# Fitting a nanobody to a DUF6228 protein

This site asks a binder to handle two kinds of chemistry at once. A tryptophan, a methionine and several prolines offer greasy surface to bury, but they lie among aspartates and glutamates, which are costly to pull out of water unless they find polar partners.

The target is a DUF6228 family protein from Crossiella equi, possibly a single domain of it: MTELTVRCTHAPRRHLTLSERELDDMTLRFCVDVRDDELDVHVHAVEFQPWDIDGLPGLVDGLLADFTGWTGERRWQGEHLDLAATFHSGGHIRLKWTVRPTPPYEDAWELSLFTWVEAGEGLRQLAGDVRAFFDRRR

The starting binder is a 118-residue nanobody: QVKLEESGGGLVQAGGSLRLSCAASGRTFSIYNAGWFRQTPGKERELVAAIYNIGGRTHYADSVKGRFTISRDNAKSTVYLQMNSLKPEDTAVYYCAAKLYGPRKLYWGPGTQVTVSS

Backbone model:
Amino acid sequence: MTELTVRCTHAPRRHLTLSERELDDMTLRFCVDVRDDELDVHVHAVEFQPWDIDGLPGLVDGLLADFTGWTGERRWQGEHLDLAATFHSGGHIRLKWTVRPTPPYEDAWELSLFTWVEAGEGLRQLAGDVRAFFDRRR
Amino acid sequence: QVKLEESGGGLVQAGGSLRLSCAASGRTFSIYNAGWFRQTPGKERELVAAIYNIGGRTHYADSVKGRFTISRDNAKSTVYLQMNSLKPEDTAVYYCAAKLYGPRKLYWGPGTQVTVSS
Repeated sequence: MTELTVRCTHAPRRHLTLSERELDDMTLRFCVDVRDDELDVHVHAVEFQPWDIDGLPGLVDGLLADFTGWTGERRWQGEHLDLAATFHSGGHIRLKWTVRPTPPYEDAWELSLFTWVEAGEGLRQLAGDVRAFFDRRR
Repeated sequence: QVKLEESGGGLVQAGGSLRLSCAASGRTFSIYNAGWFRQTPGKERELVAAIYNIGGRTHYADSVKGRFTISRDNAKSTVYLQMNSLKPEDTAVYYCAAKLYGPRKLYWGPGTQVTVSS
């Protein structure tokens, strides 16, 4: 999979897209686009080091395993991309995505975006898409 | 660029401890992110631990959390892996790795054998 789009179920125009995937020597690079009403941000060359690649797939697979709910925040914190997840009544999961520049530098910007996903098919689809995009074998 | 060499491997009884070192030569090591991987014959290398150049943030595989500690001494251009409460399943060749950001290659050491007997 060369592109991953995460759409908010509560605000369909809001989405985050990972694209232009390159895997070389165990390092994954990609672009990130964040879109919402009146917002259009393109981030070049986000990079996952060899030890980062399994982080997001691992988190999302864990959320899927607990699809009936959890308390508090589940989080994977990468250097350049974070995901935090909270479970809400009715099987609504709130995702906070945070993007930072690669490489890191002093006083660097960061951008956060909230998207919602449903615990059932929505979460299954997200888990599959994340696993495919972050597959270190391709 | 950078040249890595591991040391400190060997034979140890289950429950024992070892400290691996990875010495770097060439460019200043403080600008590299570094990590330890391990490999058993016929399997792919697996992540053990990593340490970032900025802030000293660390990451561990679940199988070693609480038992292994990664650290770095930038003045000596060295990364360490303290391995406590060793188990037979920790038996592997341990490789040091270093990476700059960008389209730069991943550098590997030649590896050091760790054998944990029951």

All structures and binding effects here are computed predictions, and an experiment might disagree. Numbering is sequential along each chain and follows no antibody scheme. Each mutant is made from, and compared with, the best design so far, called the baseline.

## CDR3, CDR1 and the surface around target Trp51

The first mutant is Tyr101Glu. In the starting binder, this CDR3 tyrosine lies against target Gln49, His80, Thr102, Pro103 and Pro104 and hydrogen-bonds to Glu79. The replacement is predicted to be deleterious. The glutamate finds no lasting partner, and the binder shifts. It probably suffers both from lacking a broad ring and from bringing negative charge near target Glu79.

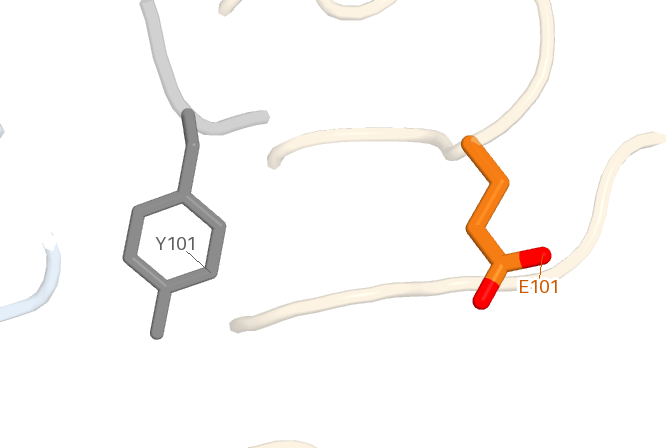
Tyr101Glu, with the old side chain gray and the new one orange; target residues, blue in these close-ups, are too distant to be drawn here. The close-ups each come from a single predicted structure, whose polar contacts are dashed; a bond that most other predictions lack is treated as absent in the text.

Gly35Asp alters a CDR1 position that only grazes target Trp51. This mutant scores far below the baseline, and no reliable binding pose emerges. A plausible reading is that the tryptophan needs the space that glycine leaves empty.

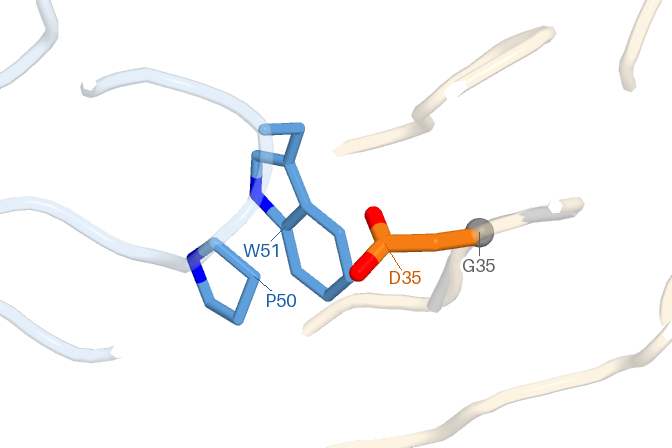
Gly35Asp laid onto the earlier pose, beside target Pro50 and Trp51.

Lys99Ser/Tyr101Leu changes the same tyrosine along with a CDR3 lysine that forms a salt bridge with target Glu47, rests on Thr27, Gln49 and Trp51, and sits near the like-charged Arg29. The pair is predicted to be deleterious. In a shifted pose, binder Ser99 touches only the tryptophan and Leu101 holds no steady contact. The lost salt bridge and the lost ring could each contribute.

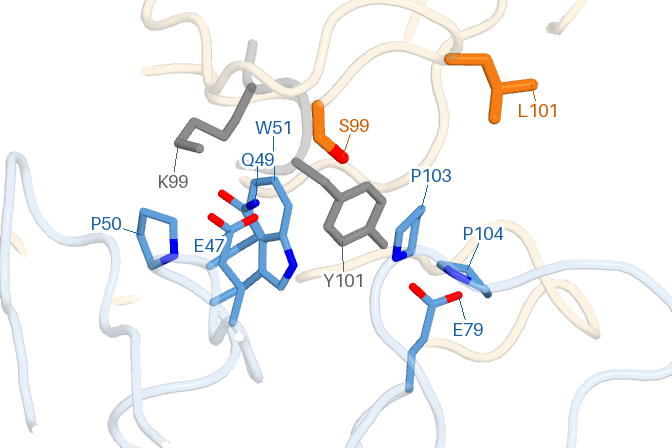
Lys99Ser/Tyr101Leu, with target residues including Glu47, Gln49, Trp51 and Glu79.

Asn33Ile/Tyr101Gln again replaces the tyrosine, together with a CDR1 asparagine that leans on target Trp51. It scores below the baseline. The binder moves, with Ile33 meeting target Gln49 and Trp51, while Gln101 keeps only target Pro103. Glutamine seems unable to cover the tyrosine's patch, though the isoleucine may share the blame.

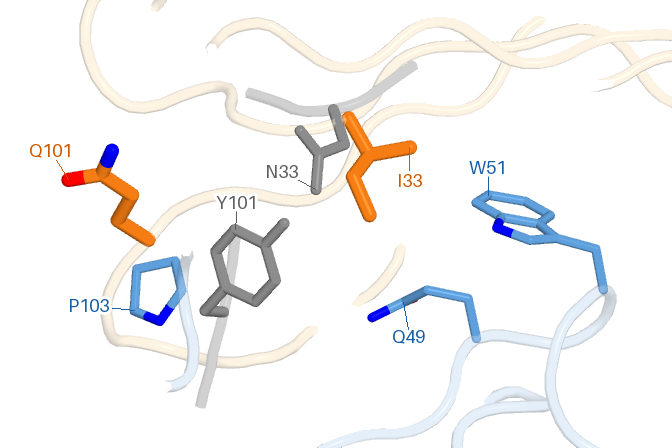
Asn33Ile/Tyr101Gln with target Gln49, Trp51 and Pro103.

Gly35Tyr/Pro103Thr combines the glycine beside target Trp51 with the binder's own Pro103, which brushes target Arg29. The prediction is strongly deleterious, with no trustworthy pose. Crowding at position 35 would fit the aspartate result too, but the threonine's effect cannot be separated out.

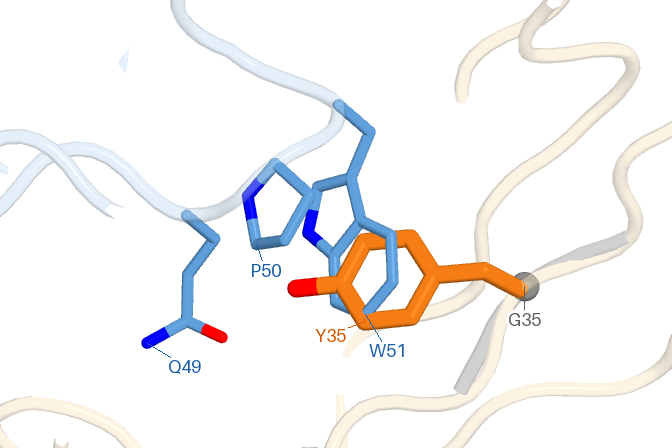
Gly35Tyr laid onto the earlier pose, near target Gln49, Pro50 and Trp51.

In Asn33Ile/Lys99His, the binder exchanges the asparagine on target Trp51 and the lysine paired with target Glu47. The mutant falls far below the baseline and cannot be placed with confidence. Histidine is shorter than lysine and mostly uncharged, so the salt bridge is a likely casualty, although either replacement could be responsible.

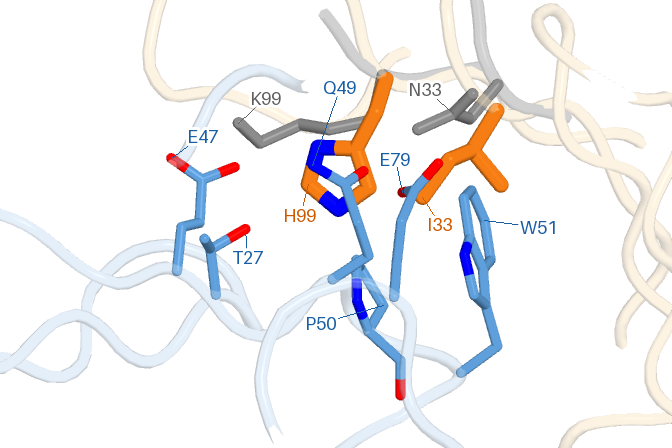
Asn33Ile/Lys99His laid onto the earlier pose, with target residues including Glu47, Gln49 and Trp51.

## CDR2, the acidic rim and the patch at target Met26

Tyr52Lys/Leu106Phe changes two separate parts of the interface. In CDR2, Tyr52 touches target Trp51 and Glu79 and hydrogen-bonds to Asp52. In CDR3, Leu106 covers target Met26 and Pro50, and its backbone bonds to Asp25. The combination is predicted to be beneficial and becomes the baseline.

Binder Lys52 stays on the tryptophan and forms a salt bridge with target Asp52. Phe106 keeps the leucine's contacts and also reaches target Trp51, as does binder His59. Better charge pairing and fuller burial are both possible explanations.

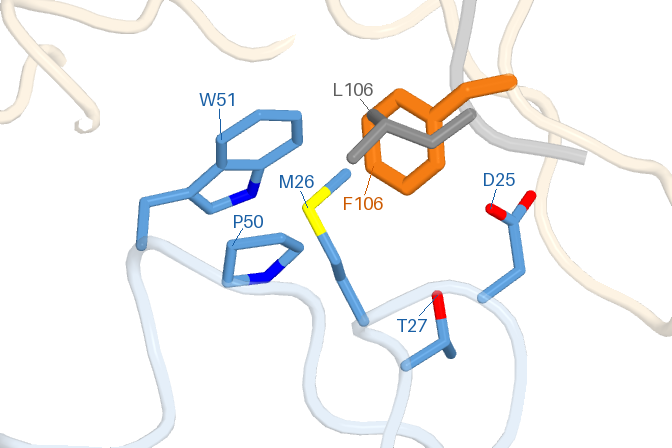
Leu106Phe with target Asp25, Met26, Thr27, Pro50 and Trp51.

Lys52Tyr restores the tyrosine in place of the lysine bridging to target Asp52, while keeping binder Phe106. It scores far below the new baseline. The tyrosine hydrogen-bonds to the aspartate and touches target Trp51 and Glu79, but binder Arg57 loses its salt bridge to Glu79. Lysine therefore matters in this background, probably because its charge suits the acidic rim. Phenylalanine alone does not account for the earlier gain.

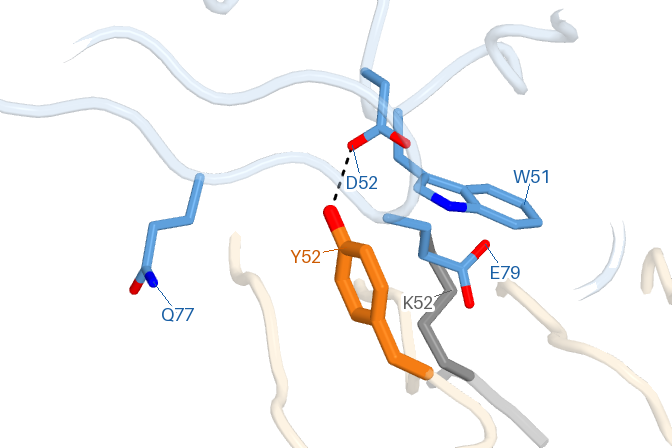
Lys52Tyr with target Trp51, Asp52, Gln77 and Glu79.

Lys52Arg puts a different cation where lysine meets target Trp51 and Asp52. The predicted effect is neutral, and lysine stays. Arginine pairs with target Glu79 instead, suggesting that positive charge here matters more than which acid receives it.

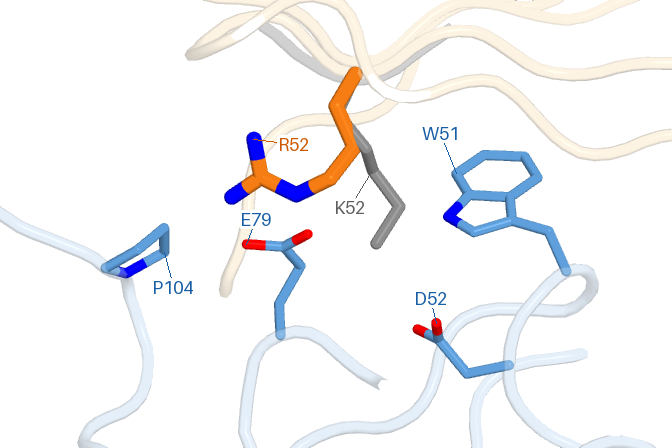
Lys52Arg with target Trp51, Asp52, Glu79 and Pro104.

Ala50Ile/Tyr101His replaces a small CDR2 residue against target Trp51 and the tyrosine, which now hydrogen-bonds to target His80 and spans Glu47, Gln49 and Thr102 through Pro104. The pair is predicted to be strongly deleterious, and the pose becomes uncertain. Isoleucine may crowd the tryptophan, histidine may cover too little surface, or both.

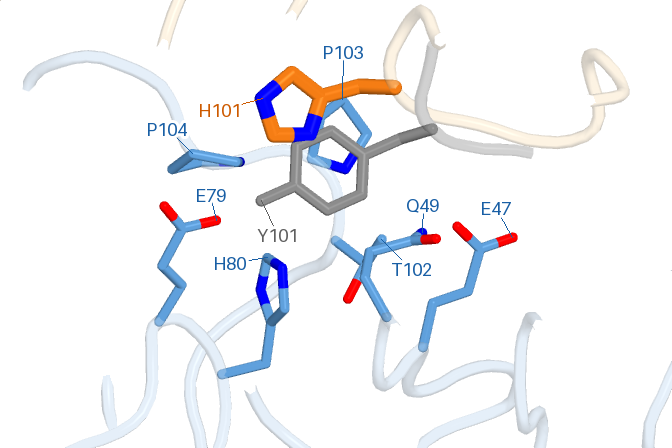
Tyr101His among target residues including Gln49, Glu79, His80 and Pro103.

Next comes Arg57Gln/Leu100Thr. The CDR2 arginine bonds to the backbone of target Gln77 and pairs with Glu79, while the CDR3 leucine only skims Glu47 and Gln49. This mutant scores level with the baseline and is not kept. Binder Gln57 preserves the bond to Gln77, Lys52 picks up the salt bridge to Glu79, and the backbone of Thr100 bonds to target Gln49. These contacts may offset the missing charge.

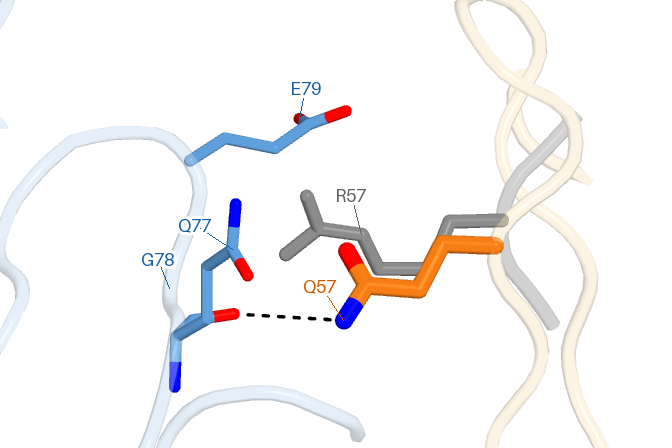
Arg57Gln with target Gln77, Gly78 and Glu79.

Arg57Asn/Phe106Trp shortens that same arginine and enlarges the ring lying on target Met26, Pro50 and Trp51. The result is far below the baseline. Binder Asn57 has no stable contact. Trp106 keeps the hydrophobic patch and hydrogen-bonds to target Thr27, but its backbone bond to Asp25 goes, as does the salt bridge from binder Lys52 to target Asp52. Too little reach at one position and too much bulk at the other are both plausible.

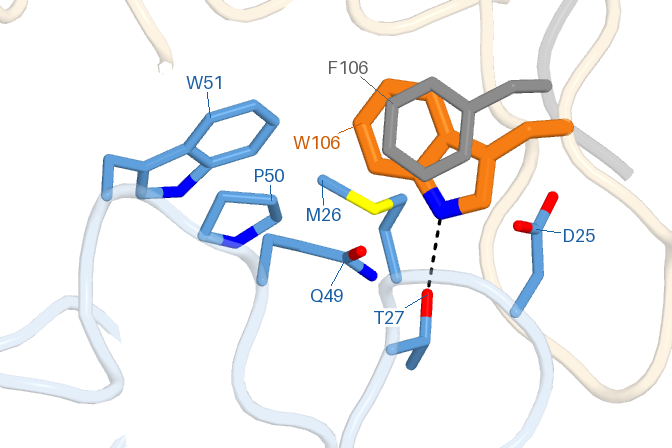
Phe106Trp with target residues including Asp25, Met26, Thr27 and Trp51.

Arg57Tyr changes only the arginine that holds target Gln77 and Glu79. It is predicted to be strongly deleterious. The tyrosine engages neither residue steadily, and binder Phe37 loses touch with target Trp51. A rigid ring apparently cannot present its polar group as a flexible chain can.

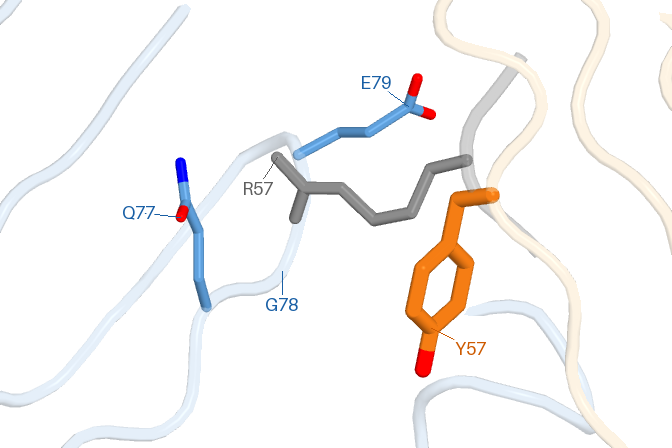
Arg57Tyr beside target Gln77, Gly78 and Glu79.

## The CDR3 turn and the edges of the interface

Pro103Glu places an acid at the binder proline that lightly touches target Arg29. The mutant scores below the baseline. Glu103 bonds to that arginine through its backbone but forms no salt bridge. Meanwhile, binder Gly102 loses its own bond to Arg29, and binder Arg57 parts from target Glu79. Proline may be helping to hold the turn in shape.

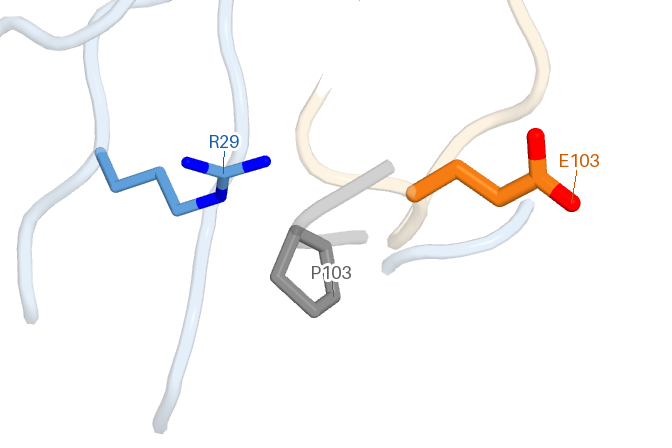
Pro103Glu next to target Arg29.

Gly102Glu alters the neighboring glycine, whose backbone hydrogen-bonds to target Arg29 and Glu47. A large deleterious effect is predicted. Both bonds vanish, and the glutamate gains nothing steady in return. This close approach may require glycine's small size or backbone freedom, and target Glu47 could also repel the new charge.

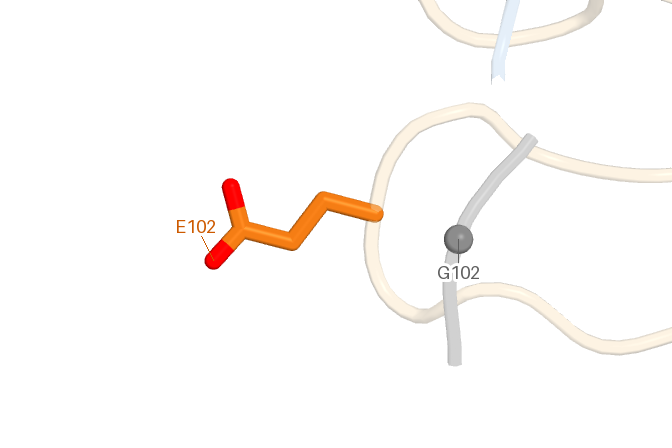
Gly102Glu, with the old binder laid onto the new pose and no target residue near enough to draw.

Arg57Leu puts a hydrophobic side chain where arginine bonds to target Gln77 and Glu79. It scores below the baseline. Leucine makes no lasting contact, though binder Lys52 again pairs with Glu79. Of the replacements tried here, only glutamine keeps the Gln77 bond, which suggests that this pose calls for a long, flexible hydrogen-bond donor.

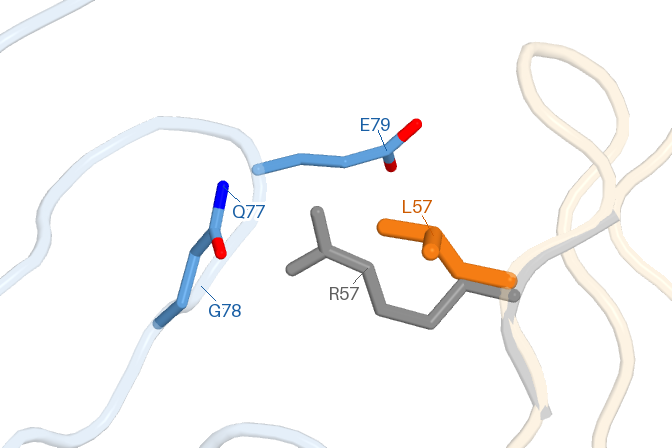
Arg57Leu beside target Gln77, Gly78 and Glu79.

Gly56Asp changes a CDR2 residue with no steady hold on the target. The replacement is predicted to be beneficial and joins the baseline. The aspartate makes no steady contact either, but the binder settles differently. Its framework Arg45 forms a salt bridge with target Asp25, Phe37 moves from target Pro50 and Trp51 toward Asp25, and Leu47 trades Trp51 for Pro50. An effect on loop shape is possible, but the contacts do not reveal the cause.

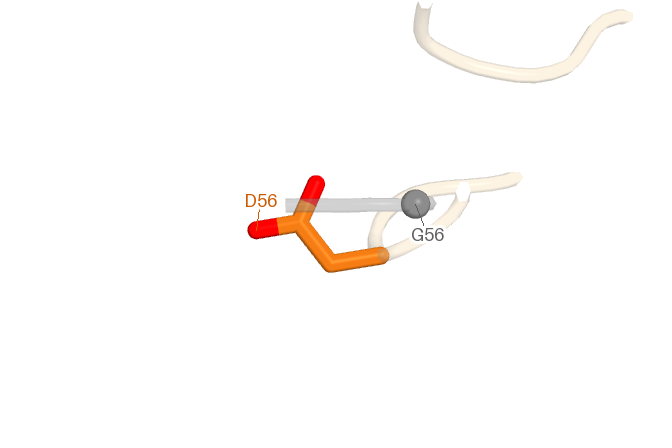
Gly56Asp, with the old binder laid onto the new pose and no target residue within drawing range.

Asn33Phe puts an aromatic ring in place of the asparagine resting on target Trp51. This mutant scores far below the baseline. The ring touches target Gln49 and Trp51, but the pose shifts, breaking the salt bridge from binder Arg45 to target Asp25 and separating binder Tyr101 from Gln49. Extra hydrophobic bulk here seems to displace useful contacts, which would also fit the mutants carrying isoleucine.

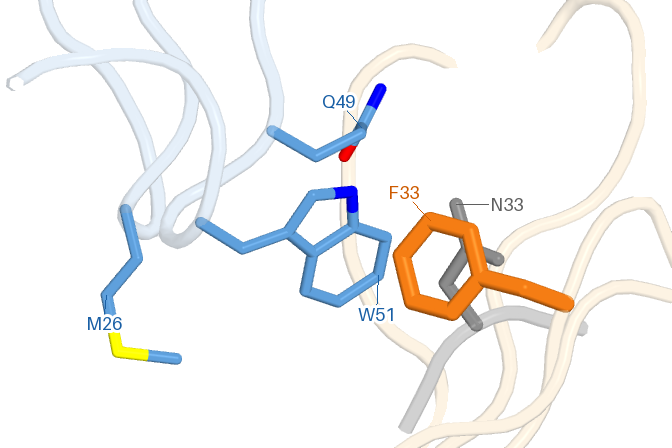
Asn33Phe with target Met26, Gln49 and Trp51.

## What this target wants

The best design carries Tyr52Lys/Gly56Asp/Leu106Phe. It scores far above the starting nanobody, and its interface is predicted with confidence.

Its sequence is: QVKLEESGGGLVQAGGSLRLSCAASGRTFSIYNAGWFRQTPGKERELVAAIKNIGDRTHYADSVKGRFTISRDNAKSTVYLQMNSLKPEDTAVYYCAAKLYGPRKFYWGPGTQVTVSS

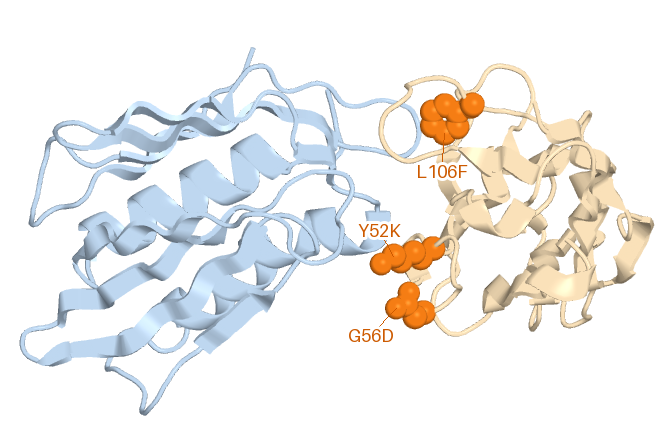
The final complex, with the target pale blue, the binder pale orange and the side chains that differ from the start as orange spheres.

The predictions favor leaving room for target Trp51. In the final model, binder Asn33, Ala50, Lys52, Arg57 and His59 surround it, while Leu47 meets target Pro50 and both Phe37 and Phe106 cover Met26. Keep glycine at binder position 35 and avoid a large ring at 33. Alanine at 50 and phenylalanine at 106 are the safer choices, although larger residues there were tried only in combinations.

Around this core, the predictions favor well-placed positive charges. Binder Lys52 ends up paired with target Glu79, Lys99 with Glu47, Arg45 with Asp25 and Arg104 with Glu22. Position 52 prefers lysine or arginine to tyrosine. Position 57 does best with a long polar side chain, at least in the earlier pose where it was varied.

In CDR3, the predictions favor Tyr101 against target Gln49, Glu79 and Pro103, followed by the binder's Gly102 and Pro103, with the glycine backbone bonded to target Arg29 and Glu47. Avoid glutamate at all three positions. The one added acid that is favored, binder Asp56, has no steady contact with the target.